Target, a DUF192 domain-containing protein: MFRRSVPDGYALVFPFDGADTQWLHMLFVPFAIDALWLVDGEVRKRKRLAPFVGLGRGRADTVVELPAGAADGVSVGDEVRLVE

Starting antibody Fv: VH: QVQLQESGPGLVKPSETLSLTCTVSGGSMNSLFRLWGWIRQPPGKGLEWIGSISSSGRAMYNPSLKSRVTISVDTSKNQFSLKMNSMTAADTAVYYCARIYLFRSSSSGGHYDLYFDYWGQGTLVTVSS VL: QSALTQPPSVSGAPGQRVAISCTGSSASIGGGYSVHWYQQLPRTAPKLLIYGSNKRPSGVPDRFSGSQSGTSASLVITGLQPEDEADYFCQSADVIRGRRVFGTGTKVTVL

The two are predicted to dock like this:
């Protein structure tokens, strides 16, 4: 289990109603992120999204977004929980 | 509990440069998903977004003002600033700084959305000879 | 400056319902961007009132509600009170121009 305490605004966490394909794009975003697509707390996809042009999709009931590099130790299949 | 406070001169002569600073207290400016913005409001009129800046120093500007606006940030001082060149009477307004909250939603089609969740009190800048 | 269109004023007696429209385009409201609303009391800074089309920040009474459909949004105030007399602004984005877009503003008068 991967647990991390984070400051306000360090991460962005989106819950959805059930798991479905979730698209992220970086239009007008001037910074890179590490994105995690989770189902039931388990990482189904991890991708770094570049500023302005980054695009990703994955099955998720929750998406977590972090500063680029922050998910370097996270693998598909890991359980992730962020604690504010 | 984040608070923002504008500082700078209230009177600017035509053709001169406006320089304003916003000081942030009650929170850090080092968060990736928070931006810092400047908005102005001419007396009795509506709100106009001037621009915004990330904690990393990457700025985005209203295209109609871009040629004469520079926004900068110093996160070690919890401050960000506005410079606007070539001021005219049409630039007389109350100038606000604000924090911008970034988010996504299921209806957004995969893009970020934003709103201004904390505002400074505003400072009137008059452009007069 | 390009702006979202709002009526210049609306009015109502205490206890009544008023509604404020915010009309944009497919590049703004219709492009999937939410509409946010701000209340500006006389001689004060704007304050966030509604975000994400229909969500209230902590401390905003439930007599304020928002909705969004197509290229338009609406702010509704029920049970109108004298302290609701203020200017109200909507805000969204213009995805084609990469801008933050405010509405033209609506003055609410309590009779």
């Amino acid at each position: 289990m991967f647990r991390r305490s984070v400051p306000d605004g360090y991460a962005l966490v989106f819950p959805f109603d059930g798991a479905d394909t979730q698209w992220l794009h970086m239009l007008f975003v001037p910074f890179a992120i590490d994105a995690l697509w989770l189902v039931d707390g388990e990482v189904r996809k991890r991708k770094r999204l570049a500023p302005f042009v980054g695009l990703g999709r994955g099955r998720a009931d929750t998406v977590v977004e972090l500063p680029a590099g922050a998910a370097d130790g996270v693998s598909v299949g890991d359980e992730v929980r962020l604690v504010e | 509990q984040v608070q923002l406070q504008e500082s700078g001169p209230g009177l600017v002569k035509p053709s001169e440069t406006l320089s304003l600073t916003c000081t942030v207290s009650g929170g850090s400016m080092n968060s990736l998903f928070r931006l810092w913005g400047w908005i102005r409001q001419p007396p009795g009129k509506g709100l106009e977004w001037i621009g915004s800046i990330s904690s990393s120093g990457r700025a985005m500007y209203n295209p109609s003002l871009k040629s004469r606006v520079t926004i900068s940030v110093d996160t070690s001082k919890n401050q960000f600033s506005l410079k606007m060149n070539s001021m005219t009477a049409a630039d007389t307004a109350v100038y606000y700084c604000a924090r911008i909250y970034l988010f996504r939603s299921s209806s957004s089609g995969g893009h970020y959305d934003l709103y201004f969740d904390y505002w400074g009190q505003g400072t009137l800048v008059t452009v007069s000879s | 400056q390009s702006a979202l269109t709002q009526p210049p004023s609306v009015s109502g007696a205490p206890g009544q319902r008023v509604a404020i429209s915010c009309t944009g385009s497919s590049a703004s409201i219709g492009g999937g961007y939410s509409v946010h609303w701000y209340q500006q009391l006389p001689r004060t800074a704007p304050k966030l009132l509604i975000y994400g089309s229909n969500k209230r920040p902590s401390g905003v009474p439930d007599r304020f509600s928002g909705s969004q459909s197509g290229t338009s949004a609406s702010l509704v105030i029920t049970g109108l009170q004298p302290e609701d007399e203020a200017d109200y602004f909507c805000q969204s984005a213009d995805v084609i121009r990469g801008r933050r877009v405010f509405g033209t503003g609506t003055k609410v008068t309590v009779l």

The site combines strand residues, including L12, F14, H25 and E65, with loops, notably the hydrophobic stretch from F28 to F31. Antibody residues are marked HC (heavy chain) or LC (light chain) and numbered sequentially along each chain; unmarked residues are the target's. All structures and outcomes here are computed, not measured.

## Mutant 1: HC S31→Y and HC R58→L

HC S31 hydrogen-bonds to the D8 backbone and touches G9, while HC R58 rests on P30 and bonds to its backbone. With both swaps, predicted binding goes up, making this the current lead.

HC Y31 touches G9, HC L58 meets P30, P51 and F52, HC L35 gains P30 and F31, and HC S54 bonds to the P30 backbone. Better hydrophobic packing may outweigh the loss of salt bridges to D8, though neither swap is tested alone.

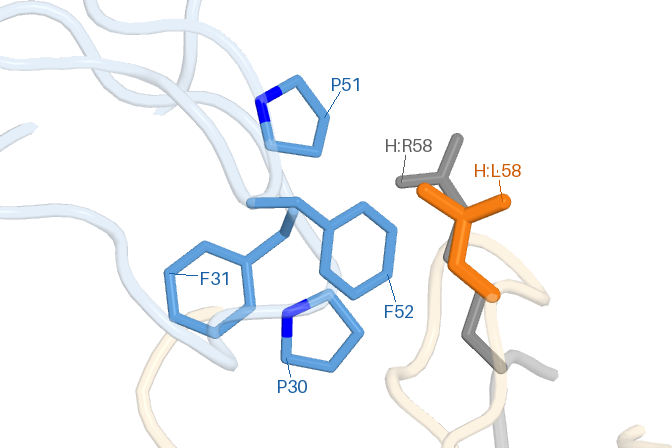
HC R58→L near target P30, F31, P51 and F52, with the old side chain gray, the new one orange and the target blue. In every panel, a dashed line is a polar contact in that particular model; the text counts only contacts that most of the models share.

## Mutant 2: HC L32→T

HC L32, in CDR-H1, lies against F31 and P67. With threonine, the binder is predicted to grip better, and the swap is kept.

HC T32 holds both partners, and its neighbor HC F33 gains L66. The shorter side chain may let the loop settle closer.

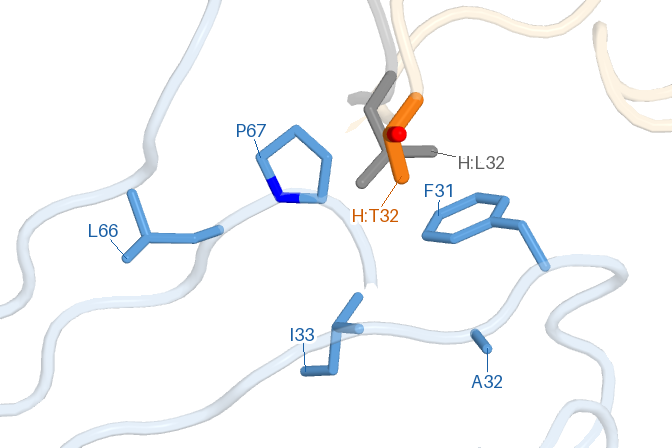
HC L32→T near target F31, A32, I33, L66 and P67.

## Mutant 3: HC G110→A

HC G110, in CDR-H3, pairs backbone to backbone with H25. Alanine likely leaves complex formation about the same in the model, so glycine stays.

HC A110 gives up that bonding and touches W23, perhaps an even trade.

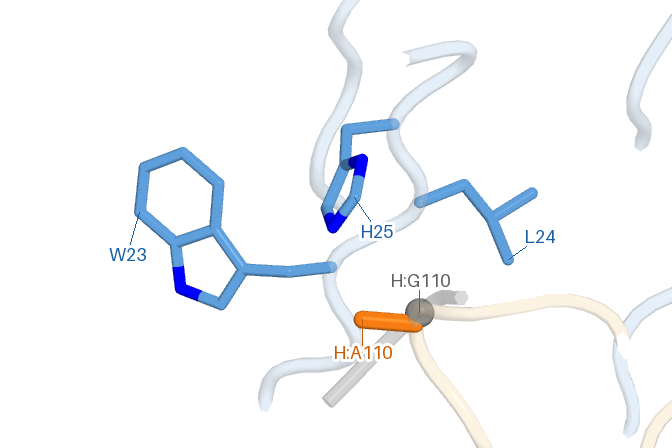
HC G110→A near target W23, L24 and H25.

## Mutant 4: HC H111→G

HC H111 leans on H25 and hydrogen-bonds to it through its own backbone. The glycine mutant's predicted binding is stronger than the current lead's, and it takes over.

The backbone bond survives without the ring. No new contact explains the gain, but glycine may ease the loop's turn.

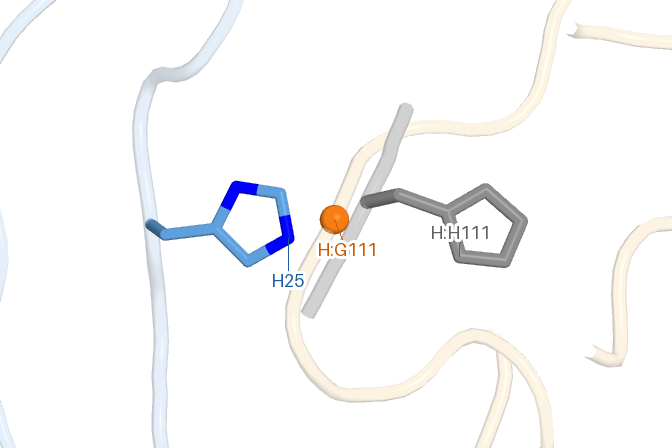
HC H111→G beside target H25.

## Mutant 5: HC T32→P and LC V95→L

HC T32 contacts F31 and P67, while LC V95 grazes F28. The predicted outcome is a loss against the current lead.

LC L95 sits more fully on F28, but HC P32 trades F31 for Y10, HC F33 loses Y10 and HC Y112 loses F31. Proline may distort CDR-H1, although either swap could be responsible.

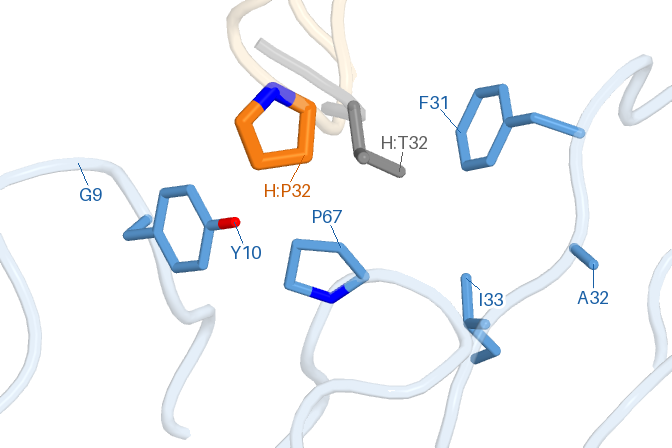
HC T32→P near target G9, Y10, F31, A32, I33 and P67.

## Mutant 6: HC F33→L

HC F33 nests among Y10, A11, L12, F31, I33, E65 and L66. With leucine, predicted binding goes down.

HC L33 reaches P67 but misses Y10, A11 and I33, and HC T32 loses both partners. Leucine probably cannot fill the space a flat ring does.

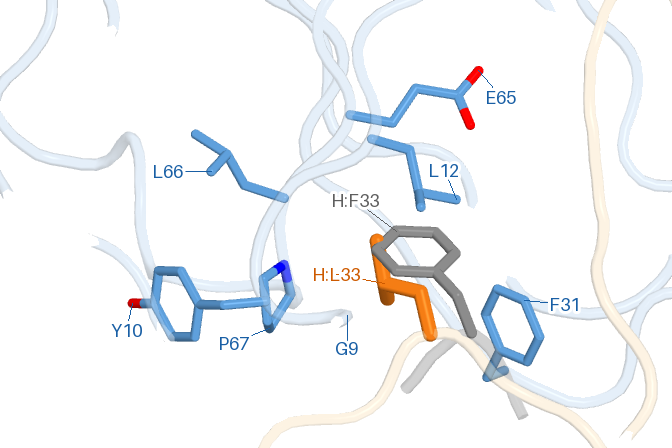
HC F33→L near target G9, Y10, L12, F31, E65, L66 and P67.

## Mutant 7: HC R104→V and HC Y112→W

HC R104 touches F14 and L24, bonds to the H25 backbone and forms a salt bridge with E65. HC Y112 contacts L12, V29 and F31 and hydrogen-bonds to E65. This mutant is predicted to grip far worse.

No reliable pose emerges, so its contacts are unknown. Removing both polar partners of E65 is a plausible cause, as is tryptophan's bulk.

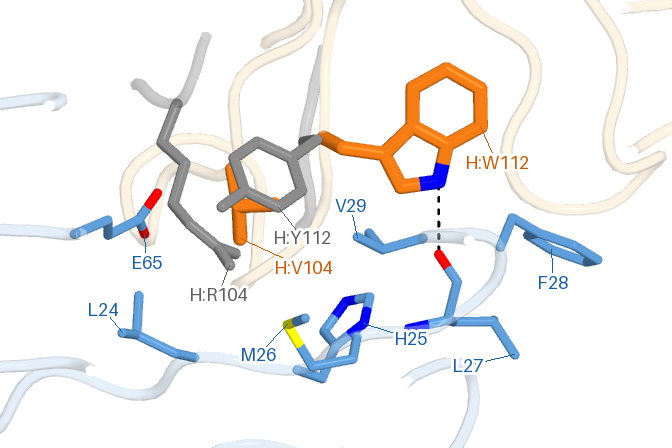
HC Y112→W and HC R104→V near target L24 through V29 and E65.

## Mutant 8: HC T32→S

HC T32 again starts against F31 and P67. In the model, serine disfavors complex formation.

HC S32 keeps only P67, and HC Y112 also loses F31. Since threonine beats both leucine and serine, this spot seems to want a compact side chain that still offers a methyl group.

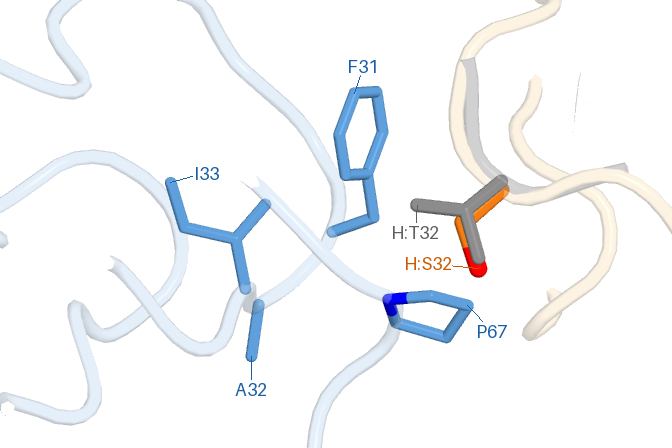
HC T32→S near target F31, A32, I33 and P67.

## Mutant 9: HC F33→M

The HC F33 ring spans the pocket from Y10 to L66. With methionine, the modelled association is weaker than in the current lead.

Like leucine, HC M33 gains P67, misses Y10, A11 and I33, and costs HC T32 its contacts. Greasiness alone apparently cannot replace the ring's shape.

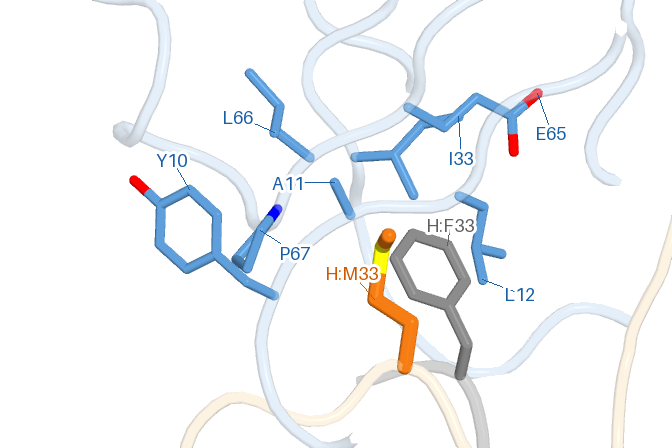
HC F33→M near target Y10, A11, L12, I33, E65, L66 and P67.

## Mutant 10: HC L102→V and HC Y112→K

HC L102 touches F31, while HC Y112 lies on L12, V29 and F31 and bonds to E65. The predicted result is a gain, and both swaps enter the current lead.

HC V102 retains F31. HC K112 keeps L12 and V29 and forms a salt bridge with E65, while HC R104 shifts its backbone partner from H25 to W23. Lysine's greasy stem and charged tip plausibly suit an acid flanked by hydrophobic residues, but valine may share the credit.

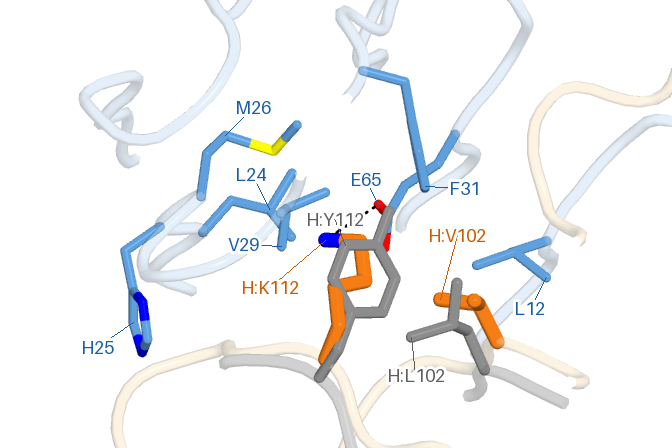
HC Y112→K and HC L102→V near target L12, L24, H25, M26, V29, F31 and E65.

## Mutant 11: HC Y31→S and HC F33→Y

HC Y31 only brushes G9 and Y10, whereas HC F33 fills its pocket. Predicted binding drops sharply.

HC S31 makes no lasting contact. HC Y33 bonds to the E65 and L66 backbones but loses A11 and I33, and HC K112 leaves L12. The hydroxyl may displace the ring, though the serine's part cannot be separated.

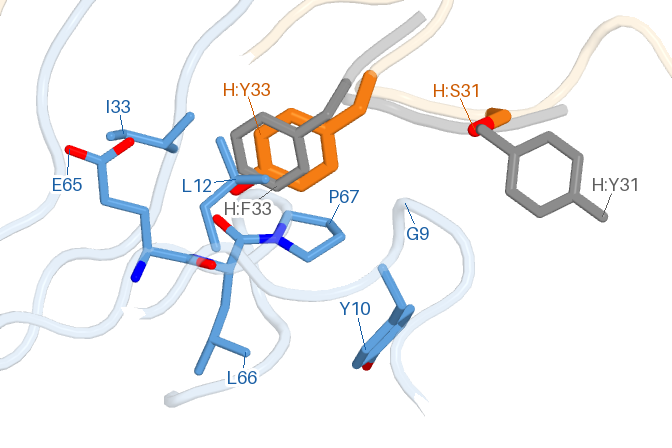
HC F33→Y and HC Y31→S near target G9, Y10, L12, I33, E65, L66 and P67.

## Mutant 12: HC V102→I and HC S106→A

HC V102 rests on F31 and HC S106 on F14. With these swaps, the binder is expected to grip worse.

HC I102 still meets F31, but HC A106 hardly reaches F14. That weakened contact or isoleucine's extra bulk could explain the loss.

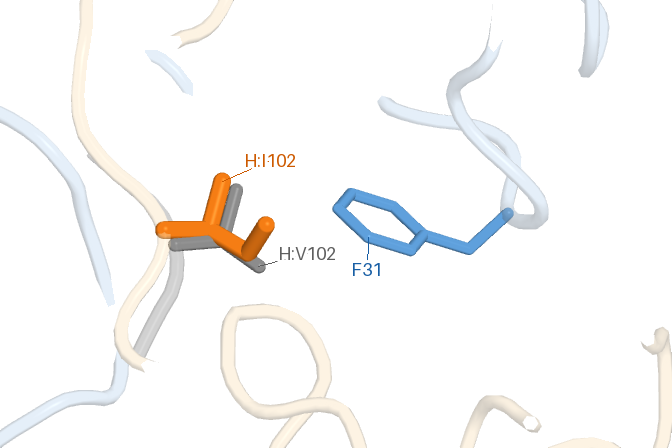
HC V102→I beside target F31.

## Mutant 13: LC R100→N

LC R100, in CDR-L3, hydrogen-bonds to the F28 backbone. Asparagine likely disfavors complex formation, according to the model.

LC N100 has no stable target contact, probably because it is too short to span the gap.

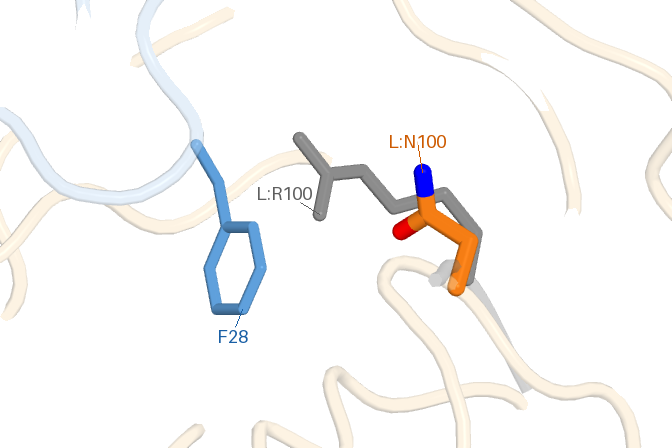
LC R100→N beside target F28.

## Mutant 14: HC S54→K

HC S54, in CDR-H2, tucks against P30 and F31 and bonds to the P30 backbone. With lysine, predicted binding is far weaker than in the current lead.

The model finds no convincing pose. A long, charged side chain probably cannot fit this snug spot.

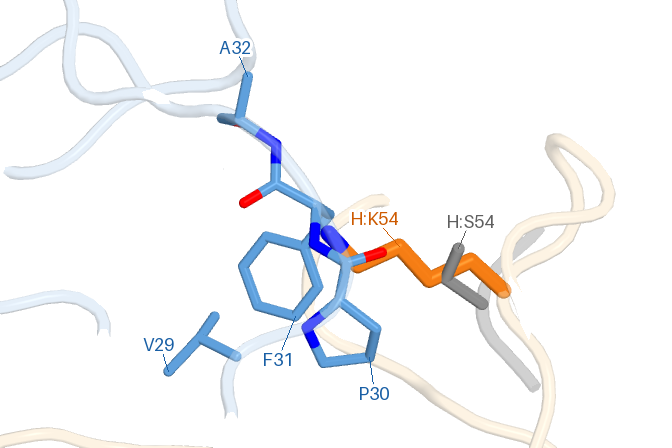
HC S54→K, laid onto the earlier design's pose, near target V29, P30, F31 and A32.

## Mutant 15: HC L35→I and LC G98→N

HC L35 covers P30 and F31, and LC G98 skims F28. The computed outcome is a large loss.

Both new residues keep those partners, but HC T32 loses F31, HC M60 loses P30 and HC S106 loses F14, despite gains elsewhere. Isoleucine's branching near the backbone may shift the fit, but the contacts do not explain so steep a fall.

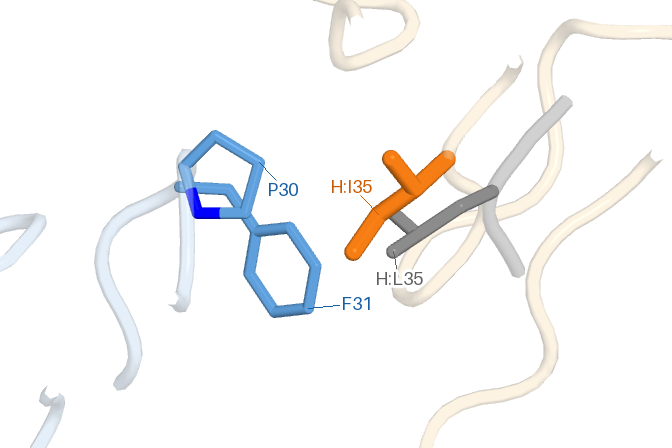
HC L35→I near target P30 and F31.

## Mutant 16: HC L35→I and HC S54→G

HC L35 and HC S54 both press on P30 and F31, and the serine adds its hydrogen bond. Predicted binding falls steeply.

HC I35 keeps its partners, but HC G54 loses the bond and scarcely meets P30. HC M60 and HC S106 lose the same contacts as in mutant 15, casting suspicion on the shared isoleucine, though it is never tested alone.

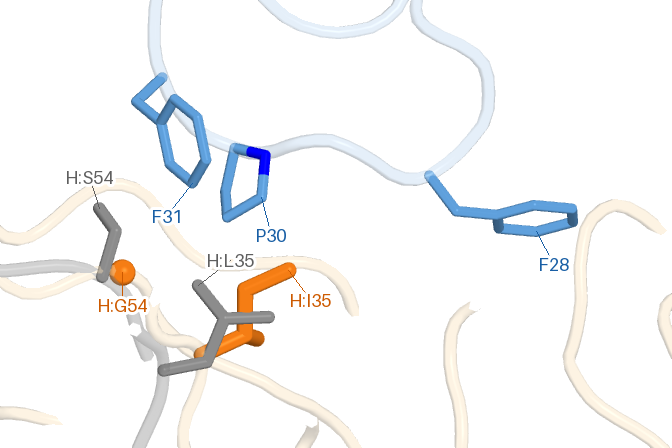
HC L35→I and HC S54→G near target F28, P30 and F31.

## What this target wants

The best design is mutant 10, which carries HC S31→Y, HC L32→T, HC R58→L, HC L102→V, HC H111→G and HC Y112→K. It is predicted to bind far better than the start, with a confidently modelled interface.

Final sequence: VH: QVQLQESGPGLVKPSETLSLTCTVSGGSMNYTFRLWGWIRQPPGKGLEWIGSISSSGLAMYNPSLKSRVTISVDTSKNQFSLKMNSMTAADTAVYYCARIYVFRSSSSGGGKDLYFDYWGQGTLVTVSS VL: QSALTQPPSVSGAPGQRVAISCTGSSASIGGGYSVHWYQQLPRTAPKLLIYGSNKRPSGVPDRFSGSQSGTSASLVITGLQPEDEADYFCQSADVIRGRRVFGTGTKVTVL

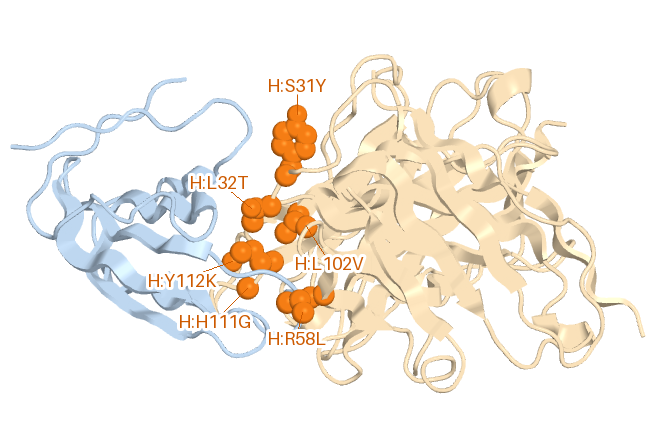
The final complex, with the target pale blue, the binder pale orange and side chains that differ from the start as orange spheres.

The predictions favor close, mostly hydrophobic packing around P30 and F31: compact threonine at HC 32, phenylalanine in the pocket at HC 33, and a small hydrogen-bonding serine at HC 54. Leucines at HC 35 and HC 58, methionine at HC 60 and valine at HC 102 complete that surface, though none is tested alone.

Around it, they favor a positive charge at HC 112 facing E65, glycine at HC 111 beside H25, and a long arginine at LC 100 reaching the F28 backbone. HC R104 and HC S106 cover F14, while HC 110 tolerates glycine or alanine.

They argue against replacing the HC F33 ring, shrinking HC T32 to serine, crowding HC 54 or shortening LC R100. On the weaker evidence of paired swaps, also avoid proline at HC 32, isoleucine at HC 35 and leaving E65 without a polar partner.